Target, methylase: MPRAGNCVLYEFGILMSNVHNAWMRVVAGRLETRYQYSNTVVYNNFPWCDPTVEQKAKIEQSAQSILDARKKFSDSSLAGLYDESFMPADLRKAHRENDTAVMQAYGFNIKMTESECVAELFKLYETLSKGE

Starting nanobody (VHH), numbered sequentially along the chain: DVQLVESGGGLVQAGGSLRLSCAASGFPFSYSAMYWGRQAPGKGREWVSDISSNGGYTYYASSVKGRFTISRDNAKNTLYLQMNNLKPEDTALYYCVKKLSPFSDDGFVWGQGTQVTVSS

Computed backbone of the complex, before any changes:
Amino acid sequence: MPRAGNCVLYEFGILMSNVHNAWMRVVAGRLETRYQYSNTVVYNNFPWCDPTVEQKAKIEQSAQSILDARKKFSDSSLAGLYDESFMPADLRKAHRENDTAVMQAYGFNIKMTESECVAELFKLYETLSKGE
Amino acid sequence: DVQLVESGGGLVQAGGSLRLSCAASGFPFSYSAMYWGRQAPGKGREWVSDISSNGGYTYYASSVKGRFTISRDNAKNTLYLQMNNLKPEDTALYYCVKKLSPFSDDGFVWGQGTQVTVSS
């Protein structure tokens, strides 16, 4: 079996994706409106996908592209680069490609809304927590 | 509790076809990438093909590309390998394979295997 590539880049790609950010936004909102240890456990237990070796490599590649795009604009702070009005086109494209690769690794339709992605992530979380 | 049970192997003449099946249980099959591997007599293990959890992405070793097709039926928890235009060098024990962890490619679960023998 072929070996996987760089696990640090892979993790970076997942964590920078729209999928991970959707989980964090929805889970954080639930914690704000309710006292419950189960919500805290869900918040801390983001469900990771099980990609093929090739899908993992694609995410590593898109993650690297984000880092490369950031380097092109080294004169700007990270806060400036991620301002919606001023985000460079190359950086925006790199993030879109990474989002697509991550959603595909989860088996999500690229047209899914944030709420739909989180609903699927909760199903996966429950499945993984029960050992199914 | 992960179980991978292959079937569909047999003896076939060169140029023939076989379809392998793998019945999977004990894990969330529809959320898991799946693999086919093989081991020819007296040789090491060889990776054959893989498929993403929803079936949308597939990969093939160069030796089988264009002849073999991996597929899955998530409603039946079953993985398939359609093998066409078989050659004597395809003779091997074929295994259904699953990765243990999404973070590591070092841990894999292998089934018992199903024998494919291609006569010239």

All structures and binding effects were computed rather than measured.

## Variant 1: positions 50 and 57

With D50->L + Y57->H on the binder, predicted binding fell far below that of the starting design. In CDR2, binder D50 had rested against target T52, close to the like-charged E54, while binder Y57 had grazed target Q55. The variant could not be placed reliably on the target, so removing an apparent repulsion brought no visible benefit.

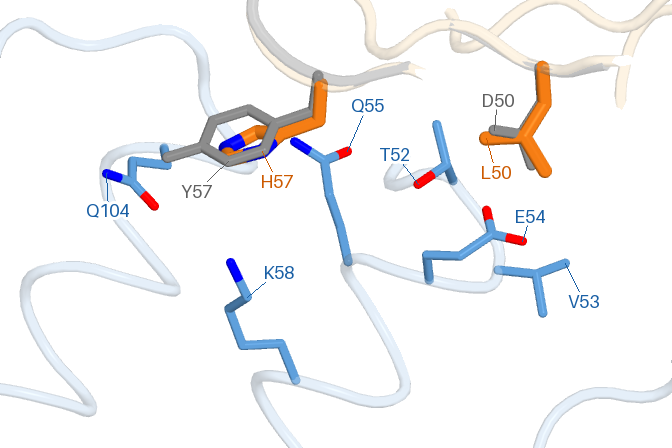
D50->L + Y57->H overlaid on the earlier pose near target T52, E54 and Q55, with old side chains gray, new ones orange and target residues blue. In every panel, a dashed line is a polar contact in that particular model; the text follows the consensus of the predictions, so the two can differ.

## Variant 2: positions 50 and 105

The predicted consequence of D50->Y + D105->T was greatly weakened binding. Binder D105 in CDR3 had lightly touched target R3, A4, V53 and K56, and no dependable pose remained. Tyrosine may have crowded target T52, or threonine may have given up an attraction to the two basic residues.

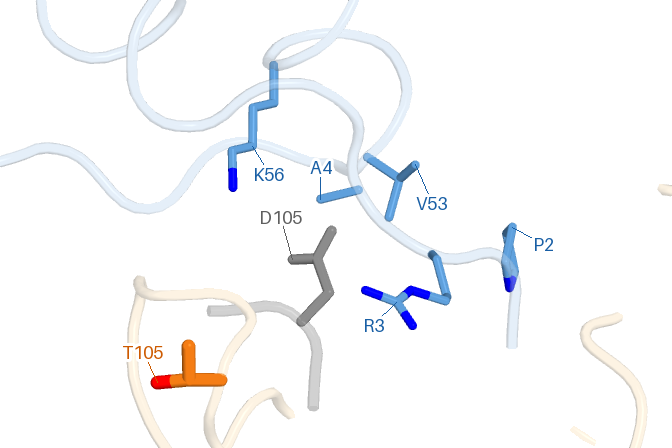
D105->T overlaid on the earlier pose near target R3, A4, V53 and K56.

## Variant 3: position 51

When the binder acquired I51->Y, the complex was predicted to be far less stable. This CDR2 isoleucine had only brushed target T52, too little to explain the loss of a defined binding mode. The larger ring may have disturbed the nanobody's own packing.

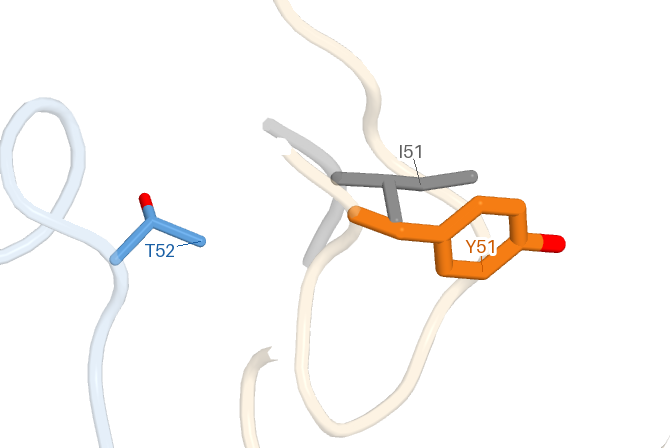
I51->Y beside target T52.

## Variant 4: position 28

P28->R on the binder sent modelled binding sharply down from the running best. The CDR1 proline had lain against target T127 and E132, whereas the arginine variant had no reliable placement. A compact, rigid residue apparently mattered more than a possible charge pair with target E132.

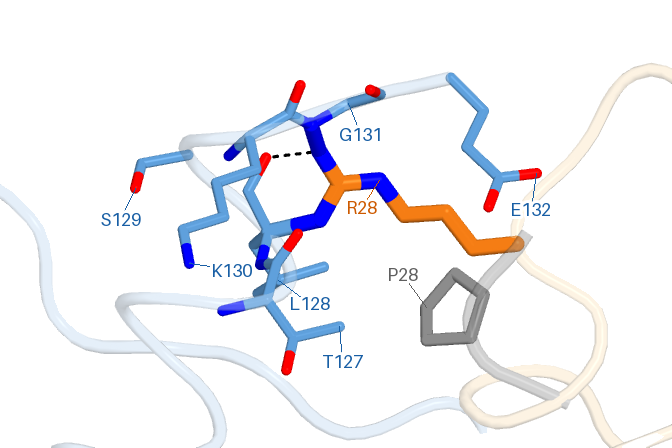
P28->R beside target residues T127 to E132.

## Variant 5: positions 99 and 103

K99->F + F103->W resulted in much weaker predicted binding. In CDR3, binder K99 had formed a salt bridge with target D50 and a hydrogen bond to the target P51 backbone. Binder F103 had packed against target E11 and W48, its backbone bonding to target K56. No trustworthy pose emerged, and either lost charge or added bulk could have been responsible.

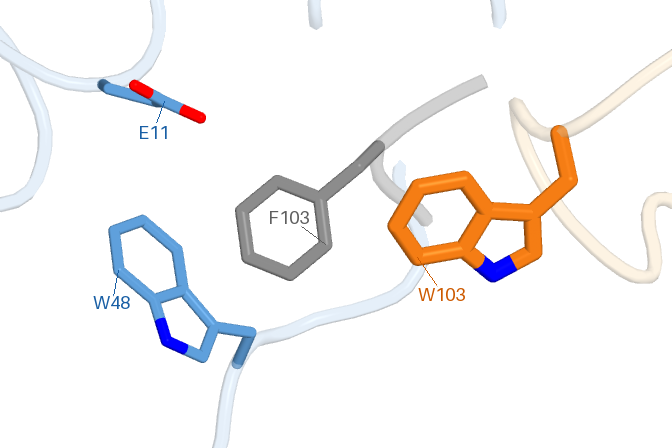
F103->W overlaid on the earlier pose near target E11 and W48.

## Variant 6: positions 33 and 53

With A33->R + S53->W, the complex was expected to be much less stable. Binder A33 in CDR1 had sat against target D50 and T52, hydrogen bonding to the aspartate through its backbone. Binder S53 had skimmed target A105, Y106 and G107. The variant's placement was uncertain, plausibly because large side chains prevented this close approach.

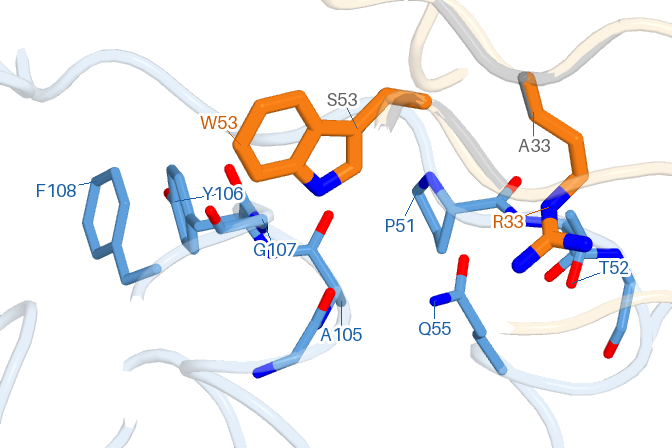
A33->R + S53->W overlaid on the earlier pose near target P51, T52 and A105 to G107.

## Variant 7: position 99

K99->V on the binder left predicted binding far below the running best, still the starting design. Valine could reproduce neither the salt bridge to target D50 nor the hydrogen bond to target P51, and no clear pose formed. This single substitution suggested that the position needed length, positive charge or both.

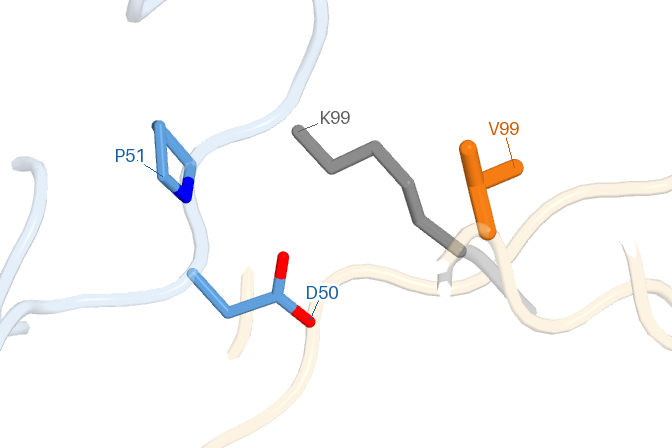
K99->V overlaid on the earlier pose near target D50 and P51.

## Variant 8: positions 31 and 57

The computed effect of Y31->F + Y57->L was a large loss of binding. Binder Y31 had leaned on target L124, while binder Y57 had made marginal contact with target Q55. Both hydroxyls and one aromatic ring were removed, but without a credible pose the loss could not be traced to either site.

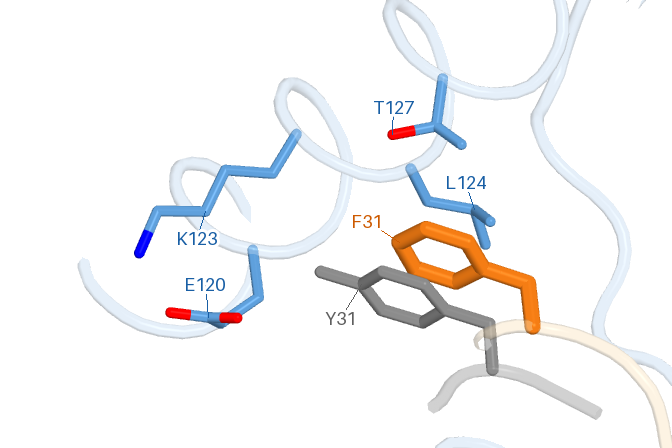
Y31->F beside target E120, K123, L124 and T127.

## Variant 9: position 99

Once the binder acquired K99->R, the complex was predicted to be more stable, and this variant became the running best. The contacts did not explain the gain. Arginine lost the lysine's bonds to target D50 and P51 and lay near the like-charged target K56, while binder N54 stopped packing against target G107. That salt bridge thus appeared dispensable when a long, basic side chain remained.

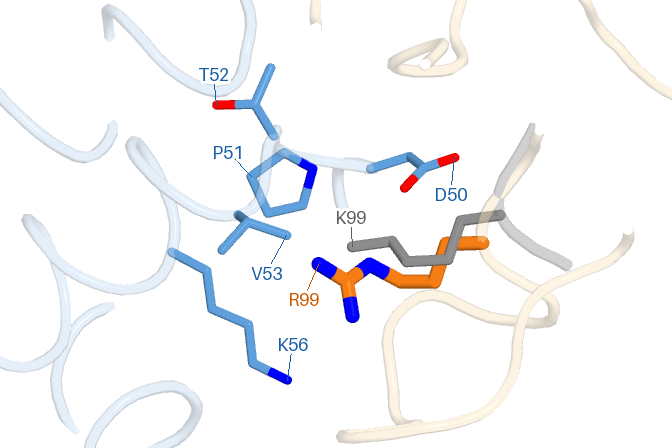
K99->R beside target D50, P51 and K56.

## Variant 10: positions 53 and 99

With S53->N + R99->E on the binder, computed binding dropped steeply against the running best. Binder S53 had held no steady contact, and binder R99 had been near target K56. Although glutamate might have paired with that lysine, no reliable pose resulted. Repulsion from target D50 was one possible cause.

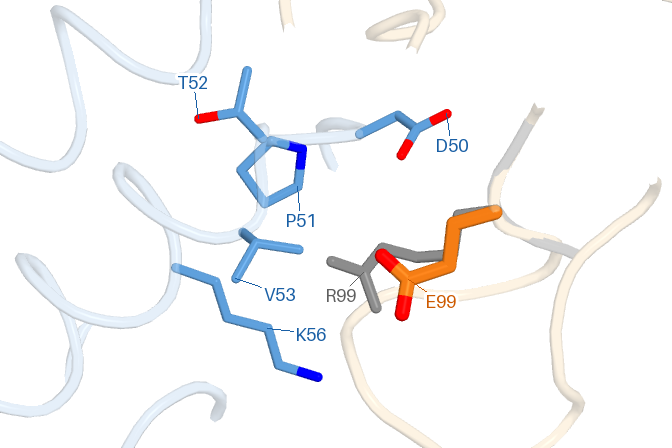
R99->E overlaid on the earlier pose near target D50, P51 and K56.

## Variant 11: position 33

The predicted consequence of A33->S was essentially preserved binding, and the substitution was not carried forward. Serine still packed against target T52 and added a hydrogen bond to the target P51 backbone. Its own backbone bonded to the side chain of target D50, replacing alanine's backbone-to-backbone bond. The site seemed to tolerate another small residue through a roughly even exchange.

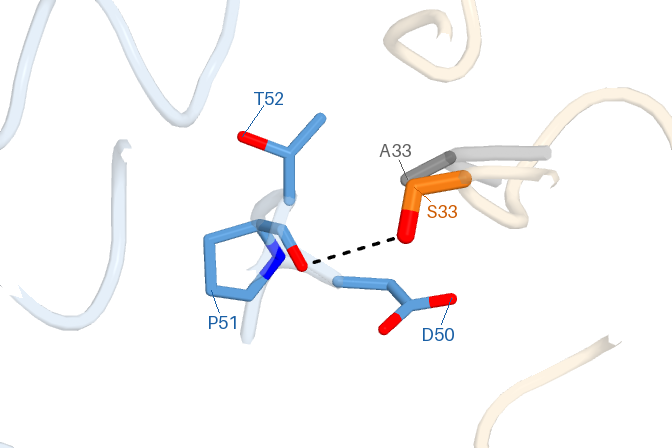
A33->S beside target D50, P51 and T52.

## Variant 12: positions 99 and 103

Given R99->L + F103->K, the modelled complex was far less stable. The binder lost its arginine near target K56 and the ring that had rested on target W48, and it found no convincing pose. Leucine fitted the poor showing of nonbasic residues at position 99, although lost aromatic packing may also have contributed.

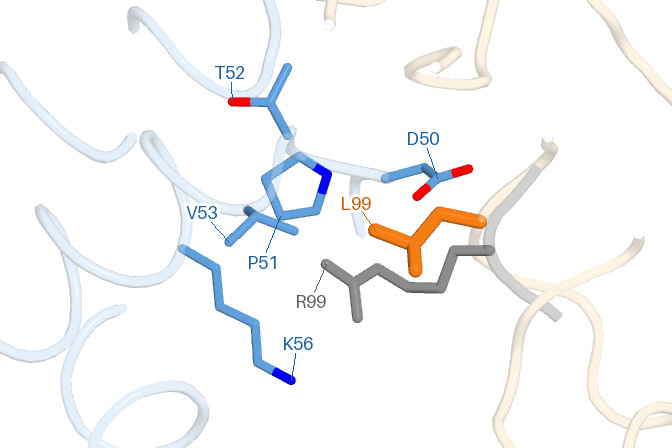
R99->L overlaid on the earlier pose near target D50, P51 and K56.

## Variant 13: positions 32 and 57

S32->Y + Y57->N on the binder put predicted binding far below the running best. In that design, binder S32 had just reached target D50, and binder Y57 had both packed against and hydrogen bonded to target Q104. The variant's pose was unresolved. Tyrosine may have been too large at position 32, or asparagine too short at 57.

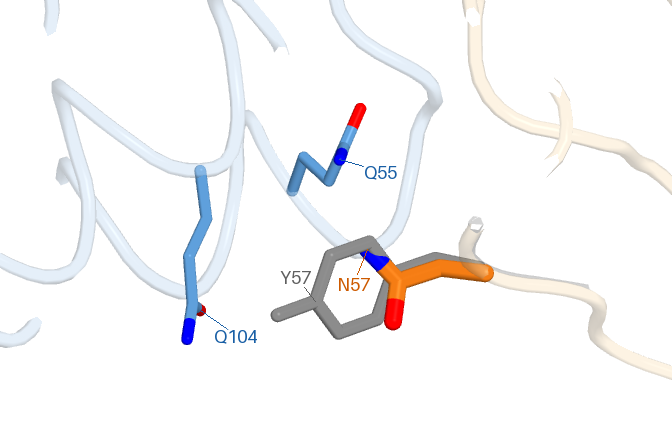
Y57->N overlaid on the earlier pose near target Q55 and Q104.

## Variant 14: positions 57 and 107

Y57->F + G107->D strengthened predicted binding, and both joined R99 in the running best. Binder F57 kept the packing against target Q104 without the hydrogen bond, suggesting that the ring mattered more than the hydroxyl. Binder position 107 in CDR3 made no persistent target contact before or after. The contacts left the gain unexplained, and neither substitution was tested alone.

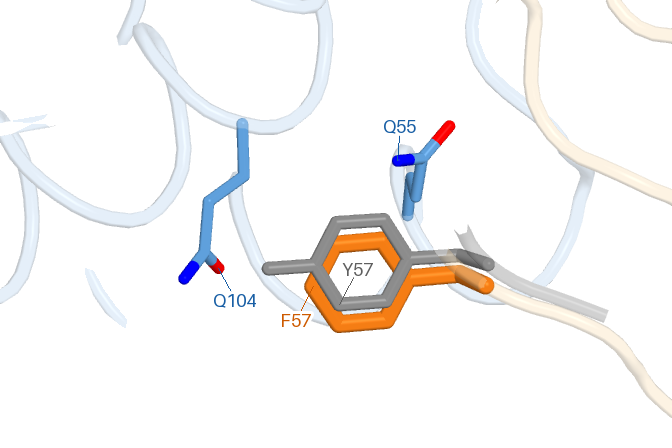
Y57->F beside target Q55 and Q104.

## Variant 15: positions 53 and 108

When the binder acquired S53->N + F108->W, the complex was predicted to be more stable, and both were carried forward. Binder N53 replaced a glancing contact with target A105 by a hydrogen bond to the target Y106 backbone. Binder W108 packed against target V53, which phenylalanine had scarcely reached. Target D50 also gained a hydrogen bond from binder S32 and lost one from the binder A33 backbone.

The extra reach of either side chain could have helped. The acceptance of N53 here also pointed to R99->E as the likelier problem in variant 10.

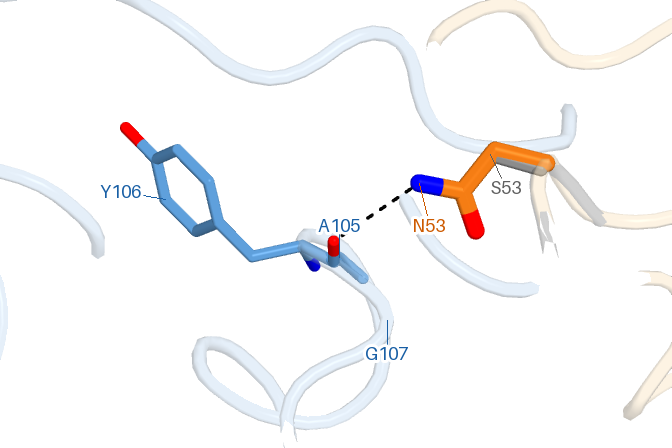
S53->N beside target A105, Y106 and G107.

## Variant 16: positions 32 and 59

With S32->N + Y59->K on the binder, modelled binding fell sharply from the running best. Binder N32 touched target D50 without serine's hydrogen bond, and binder K59 traded tyrosine's packing against target T52 and E54 for a salt bridge with E54. Binder P28 gained contact with target L128, but binder K98 lost its salt bridge to target D50, and binder P102 left target Y10 and P51. The new charge pair apparently could not offset these wider losses.

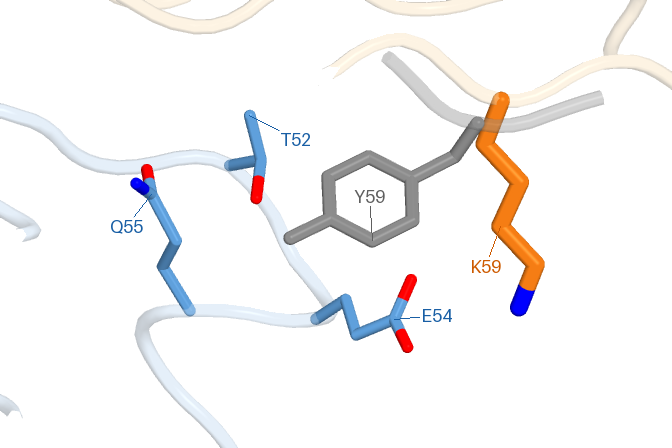
Y59->K beside target T52, E54 and Q55.

## Variant 17: position 50

The computed consequence of D50->N was greatly weakened binding. The binder's aspartate had packed against target T52 near the like-charged E54, whereas asparagine hydrogen bonded to that glutamate. However, the pose shifted, separating binder P102 from target Y10 and P51, and binder F103 from target Y10. Together with variants 1 and 2, this suggested that aspartate helped maintain the binding geometry despite the nearby acid.

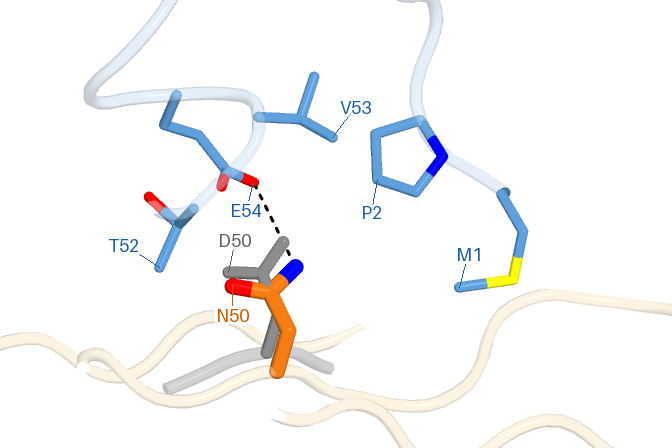
D50->N beside target T52, V53 and E54.

## Variant 18: positions 26 and 28

With G26->F + P28->K, the complex was expected to be less stable, and the running best was retained. Binder position 26 had no lasting target contact in either form. Binder K28 kept proline's contact with target T127 but not with E132, and binder P102 lost its packing against target P51. As in variant 4, a flexible basic residue seemed a poor replacement for proline, although its effect was not isolated here.

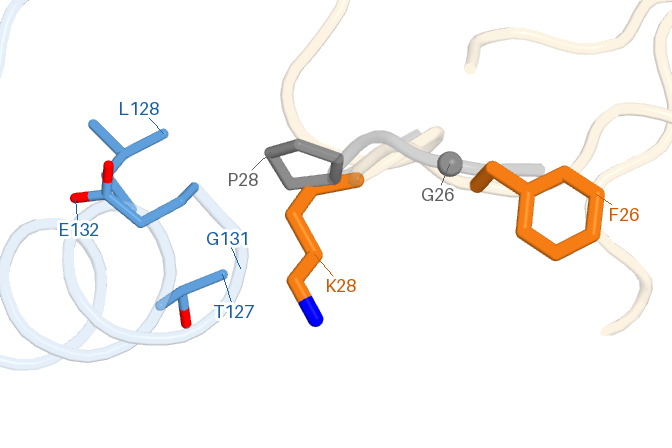
G26->F + P28->K near target T127, L128, G131 and E132.

## Overall best design

The best design came from variant 15 and carried S53->N + Y57->F + K99->R + G107->D + F108->W. It was predicted to bind far better than the starting nanobody, with a confidently modelled interface.

Final sequence: DVQLVESGGGLVQAGGSLRLSCAASGFPFSYSAMYWGRQAPGKGREWVSDISNNGGFTYYASSVKGRFTISRDNAKNTLYLQMNNLKPEDTALYYCVKRLSPFSDDDWVWGQGTQVTVSS

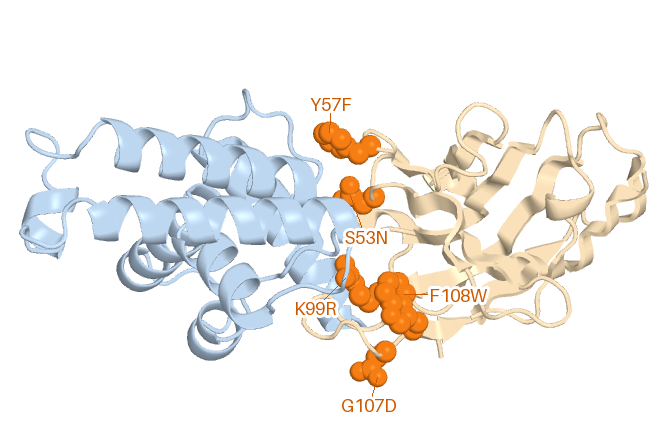
The final complex, with the target pale blue, the binder pale orange and side chains that differ from the start as orange spheres.

## What the predictions favored

The favored interface centered on target residues D50 to K56. Target D50 was held by a hydrogen bond from binder S32, a backbone pairing with binder A33 and a salt bridge from binder K98. Binder Y35 and W108 covered target V53, binder Y59 lay against target T52 and E54, and binder D105 paired with target K56.

Rings supplied much of the surrounding contact. Binder P102 and F103 packed against target Y10, with F103 also reaching target E11 and W48. Binder P28 and Y31 met the target's C-terminal region around T127, and binder F57 rested on target Q104. Binder N53 and N54 added hydrogen bonds to the backbone of target Y106 and G107.

On the binder, the predictions favored proline at 28, alanine or serine at 33, aspartate at 50, isoleucine at 51 and a long basic residue at 99, preferably arginine. Paired substitutions gave less direct support for serine at 32, asparagine at 53, aspartate at 107, tyrosine at 31 and 59, phenylalanine at 57 and 103, and tryptophan at 108. The predictions disfavored variants with bulky residues at 32, 33 or 53, or without the rings at 57, 59 or 103. They also disfavored removing the charge at 50 or 99, even though each sat beside a like charge on the target.